Q: The target is a CoA-binding domain-containing protein from Euzebya, possibly just one domain of it: MAVVGCSTSPMKAAHRIPLMLQQMGYDVRPVHPTATEILGVPAVPTLADLDIVPDLVVVFRPSAEAADVTRQAIWVGAAAVWLQLGITSMEAARLAADAGIDYVEDRCSGVDARSFGIDKRSVA

The starting binder is a nanobody: EVQLVESGGGVVQPGGSLRLSCAASGFTLSTNAMYWYRQAAGIERELIASIGPEDYTRYVDSVKGRFTISRDNSENTMYLQMNSLRAEDTGLYYCAKRRPTGDIADIFNRDRNYWGQGTLVTVSS

Where does it sit?

A: It spans the target helix bearing W75, the loops around G77 and G100, and a largely hydrophobic patch including W82, A113, F116 and I118. Numbering is sequential along each chain, with no antibody scheme. Every structure, gain and loss here is a computational estimate, not a measurement.

Q: The first trial is L29F+F108L. Binder L29, in CDR1, has no steady contact; F108, in CDR3, rests against target Y26, L56, W82, S109, D112, A113 and I118. Is the pair favourable or unfavourable for binding?

A: Favourable, by prediction, so it becomes the incumbent, the design to beat. F29 also lacks steady contact. L108 keeps target W82, D112, A113 and I118, and its backbone hydrogen-bonds to Y26. Several CDR1 and CDR2 hydrogen bonds also change. This trial alone cannot apportion the credit.

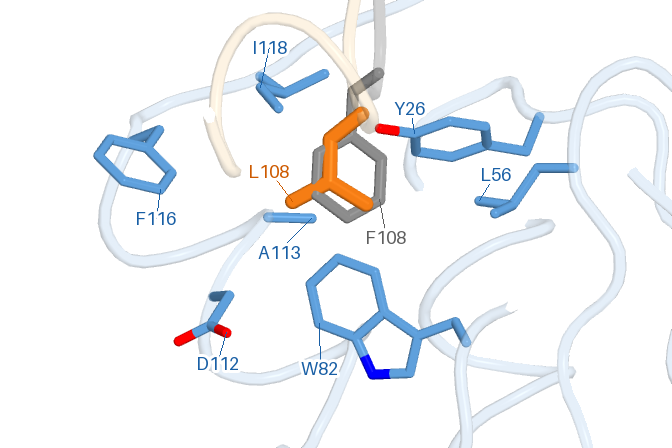
F108L near target Y26, W82 and I118, with the old side chain gray, the new one orange and target residues blue. Throughout, dashed lines are the polar contacts of just the one model drawn; the text goes by what most predictions agree on, which may be fewer bonds.

Q: L108F trades that leucine, beside target Y26 and W82, back for phenylalanine. If built, would it beat the incumbent?

A: Probably not; it is predicted to fall short. The ring regains target L56 and S109 but loses I118 and the Y26 hydrogen bond. With F29 unchanged, this isolates position 108, where leucine seems to fit better. L108 stays.

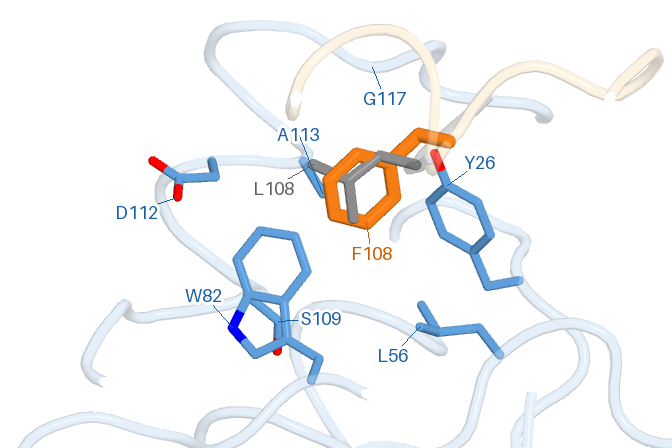
L108F among target Y26, L56, W82 and S109.

Q: In CDR2, Y56 lies against target W75 and V76. Is the Y56F variant a tighter or looser binder?

A: Tighter, as modelled, and it becomes the incumbent. F56 keeps both contacts and adds target A48, while binder R58 reaches target I52. Shedding the hydroxyl plausibly suits this nonpolar surface.

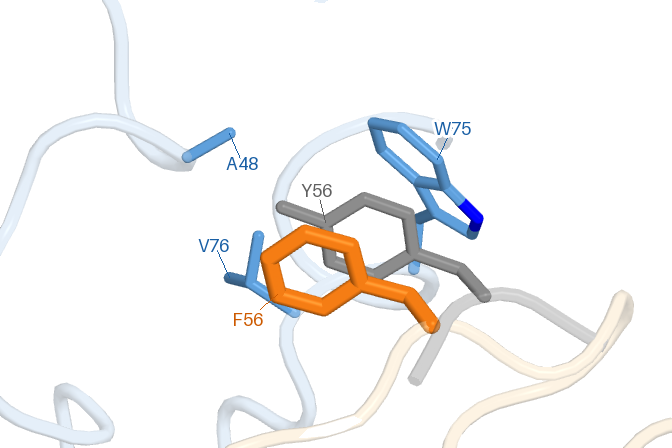
Y56F beside target A48, W75 and V76.

Q: In CDR1, A33 grazes target I74 and G77, while Y35 touches G77 and hydrogen-bonds to its backbone. Can A33D+Y35R be regarded as beneficial?

A: No, it is predicted to be very detrimental, and is dropped. No reliable pose emerges, so contacts cannot explain it. Two new charges may be hard to bury here, but neither swap can be blamed alone.

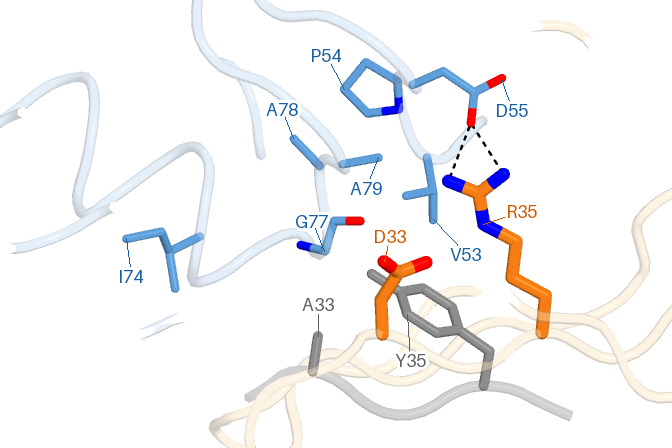
A33D+Y35R near target D55, I74 and G77.

Q: Binder L108 hydrogen-bonds to target Y26 and touches W82, D112, A113 and I118. Does L108S make the binder less effective?

A: Yes, far less effective in the prediction, so leucine stays. S108 holds no steady contact, and binder P100 and I104 lose target D102 and D112, respectively. Serine is probably too small and polar to anchor CDR3 in this patch.

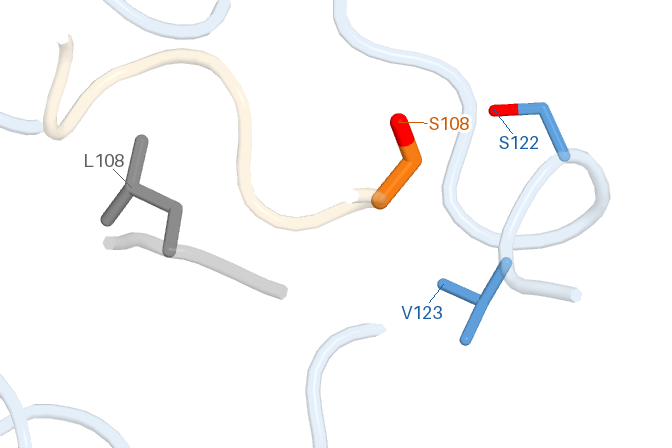
L108S near target S122 and V123, with the old binder laid onto the new pose.

Q: Binder Y35 meets target G77 and bonds to its backbone. Would binding be better or worse after Y35W?

A: Much worse, by computation, so the incumbent stands. W35 retains both the contact and the hydrogen bond with target G77, leaving the loss unexplained locally. Binder R58 trades target I52 for V76; perhaps the larger ring nudges the binder aside.

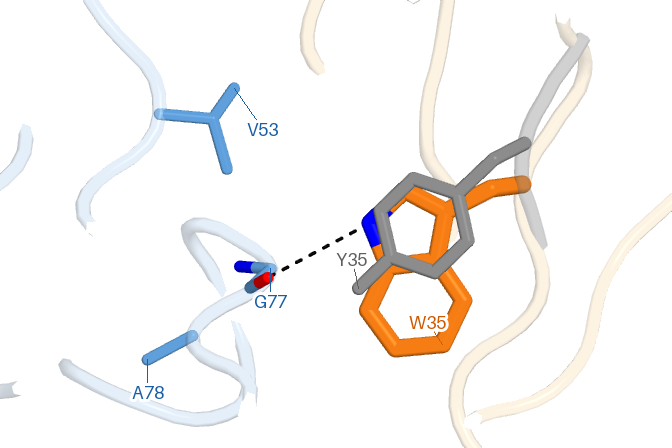
Y35W beside target V53, G77 and A78.

Q: In CDR3, P100 lies along target G100, I101 and D102, and A105 touches target F116. Is P100Y+A105V favourable or unfavourable?

A: Strongly unfavourable, as modelled, and it is discarded. The binder cannot be placed with confidence. Losing proline's rigidity could reshape the loop, or either larger side chain could crowd the target; the pair leaves this open.

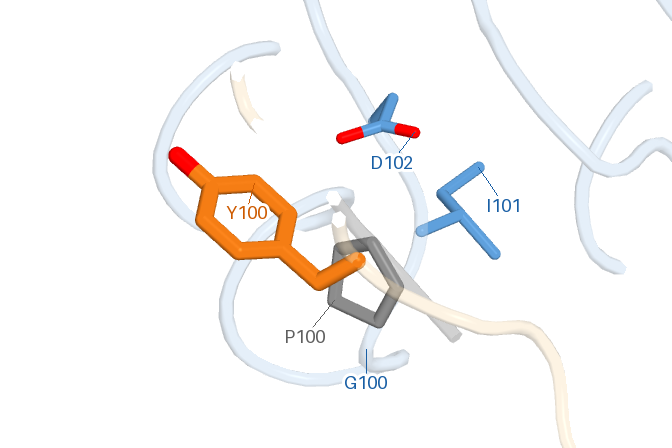
P100Y beside target G100, I101 and D102.

Q: N32Y+P100I replaces the same proline along with binder N32, which hydrogen-bonds to the backbone of target D98 and touches A99. Would this variant beat the incumbent?

A: Probably not; it is expected to fall far short, and neither swap is kept. Again there is no trustworthy pose. Both pairs that remove binder P100 fare badly, suggesting that it matters, but neither isolates it.

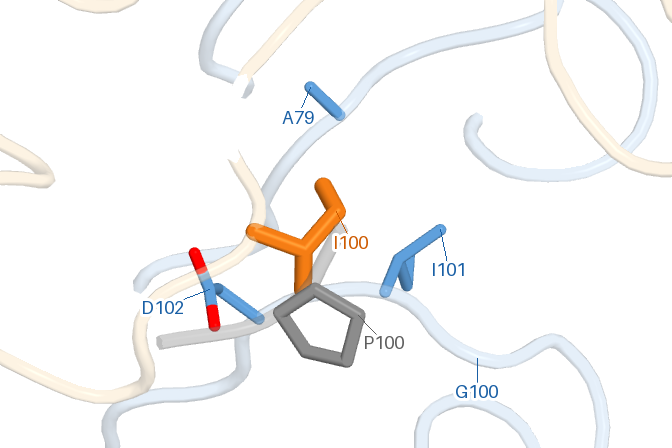
P100I near target A79, G100, I101 and D102.

Q: Y35L puts leucine in place of the tyrosine that bonds to the backbone of target G77. Is that a tighter or looser binder?

A: Tighter, by prediction, making it the incumbent. L35 only brushes target G77 and the hydrogen bond is gone, yet binder P53 gains target W75 and binder R98 gains target A78. A smaller side chain may let its neighbours settle closer, which would also fit the loss with tryptophan.

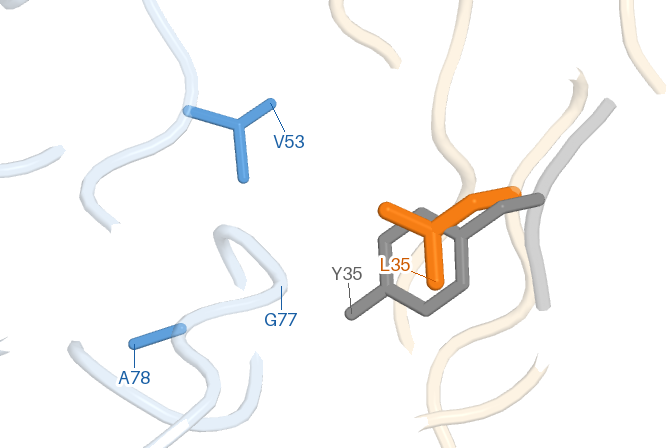
Y35L beside target V53, G77 and A78.

Q: At the base of CDR3, R98 hydrogen-bonds to the backbone of target G77 and rests on A78, A79 and I101. Can R98P be regarded as beneficial?

A: No, it is computed to be severely detrimental, so R98 stays. Without a dependable pose, new contacts are unknown. Proline can supply neither arginine's reach nor its hydrogen bond, and it may also distort the backbone.

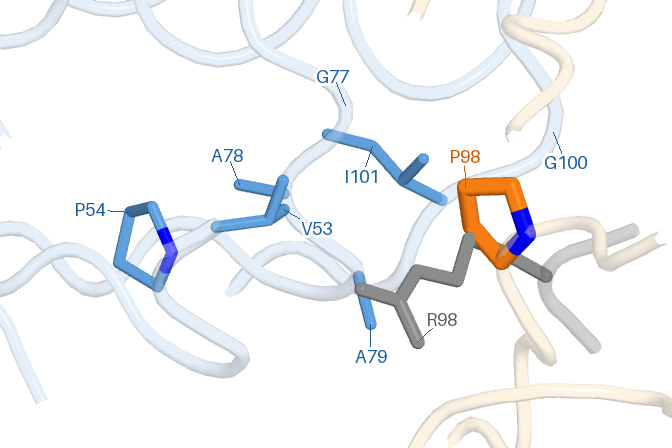
R98P near target G77, A78, A79 and I101.

Q: Further along CDR3, I107 sits against target W82 and D102. Does I107H render the binder less effective?

A: Yes, much less effective as modelled, and isoleucine is retained. H107 hydrogen-bonds to target D102 and touches A79 and A80, but leaves W82. Binder I104 also shifts from target R107, D112 and F116 to L56 and V104. The new polar bond apparently cannot repay the disturbed hydrophobic packing.

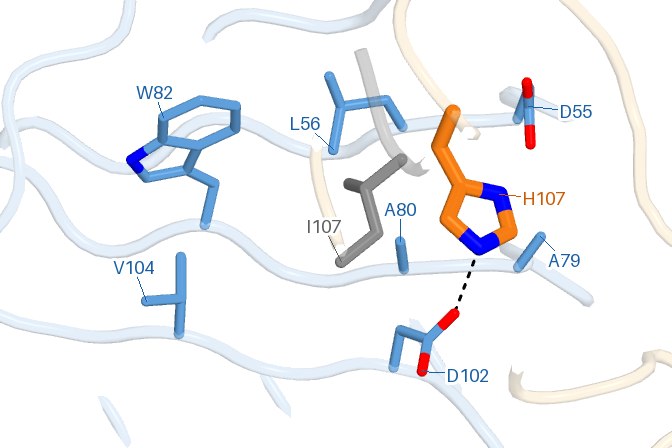
I107H among target A79, A80, W82 and D102.

Q: Binder I104 touches target W82, R107, D112 and F116. Binder L108 bonds to target Y26 and touches W82, D112, A113, F116 and I118. Would binding be better or worse after I104L+L108S?

A: Far worse, the prediction says, so the incumbent holds. L104 lies on target W82, D102 and V104, while S108 meets only K120. Binder N109 loses target I118 and K120. L108S alone is already costly in an earlier incumbent, so it may account for this; the effect of I104L remains unknown.

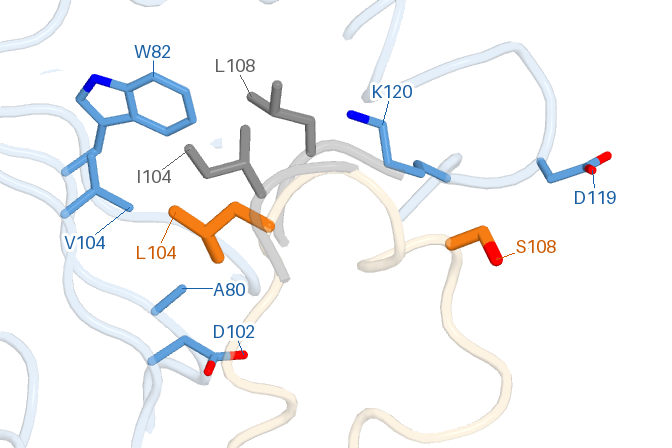
I104L+L108S near target W82, D102, V104 and K120, with the old binder laid onto the new pose.

Q: E54, in CDR2, leans on target W75, and R99, in CDR3, skims target G100 and D102. Is E54A+R99T favourable or unfavourable?

A: Unfavourable, by computation, and it is set aside. A54 hardly reaches target W75, and binder P53 loses that contact, while T99 stays as marginal as the arginine. Thinner packing around W75 is a plausible cause, though the swaps are not separated.

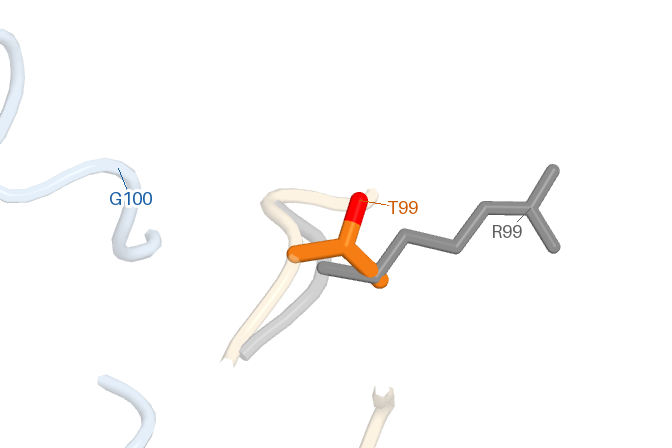
R99T beside target G100.

Q: In CDR3, D111 touches target D55 and A79. If built, would the D111G variant beat the incumbent?

A: Most likely, yes; it is predicted to bind better and takes over. G111 makes no lasting contact. Elsewhere, binder R58 regains target I52, binder I104 exchanges target R107 for V104, and binder T101 loses a hydrogen bond to target D102. The old aspartate sits close to the like charge of target D55, so relief of repulsion is the likely benefit.

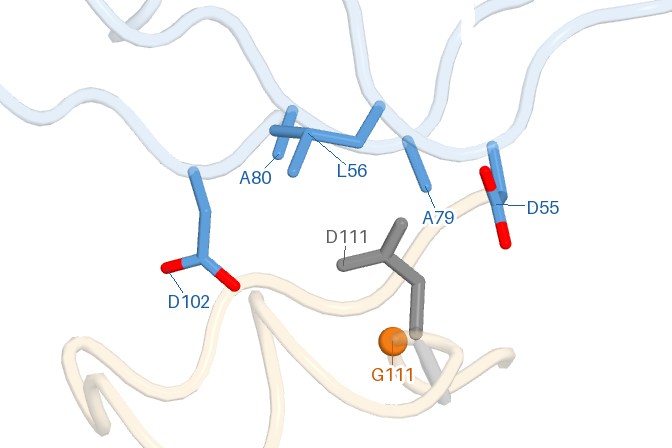
D111G near target D55 and A79.

Q: I107E replaces the isoleucine that touches target W82 and D102. Is this variant tighter or looser than the incumbent?

A: Much looser, as modelled, so I107 stays. E107 keeps both contacts and adds target A80, but brings its negative charge near target D102. Repulsion probably contributes, and together with the histidine result this suggests that the position needs a nonpolar side chain.

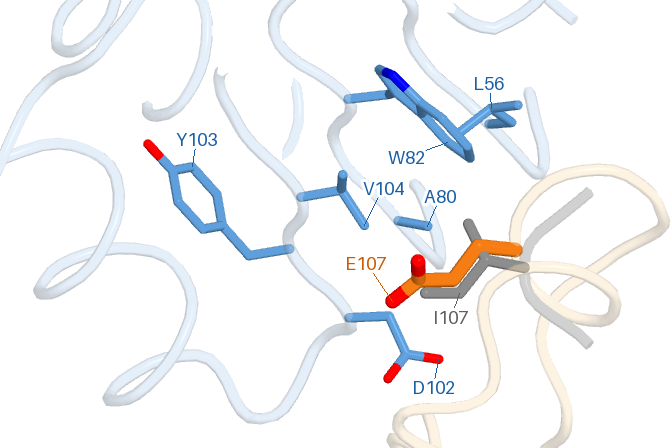
I107E among target A80, W82 and D102.

Q: Which design is best overall?

A: The one carrying L29F+Y35L+Y56F+F108L+D111G, which is predicted to bind far better than the start and has a confidently modelled interface: EVQLVESGGGVVQPGGSLRLSCAASGFTFSTNAMLWYRQAAGIERELIASIGPEDFTRYVDSVKGRFTISRDNSENTMYLQMNSLRAEDTGLYYCAKRRPTGDIADILNRGRNYWGQGTLVTVSS

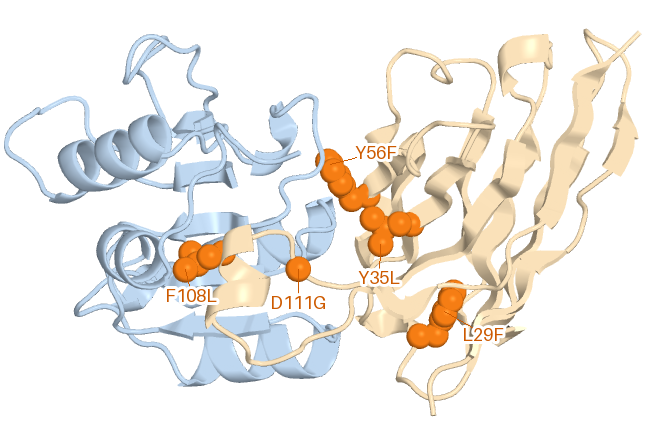
The final complex, with the target pale blue, the binder pale orange and the side chains that differ from the start as orange spheres.

Q: What does this target want from a binder?

A: The predictions favour aliphatic CDR3 side chains around target W82, supplied by binder I104, I107 and L108. At 108, leucine does better than either phenylalanine or serine. On the target's W75 helix they favour phenylalanine over tyrosine at binder 56, with P53 and E54 alongside. At binder 35 they prefer leucine to the larger aromatics, even at the cost of a hydrogen bond. F29 is carried along with no evidence of its own benefit.

Hydrogen bonds to the target's backbone hold much of the rest of the modelled interface: binder T31 and N32 to target D98, binder R58 to target A48 and L50, and binder R98 to target G77. The CDR3 backbone in turn bonds to target D102, Y26 and K120.

The predictions favour keeping binder R98 and, less certainly, P100. They argue against polar side chains at binder 107 and 108, extra bulk at 35, and acidic residues close to target D55 or D102.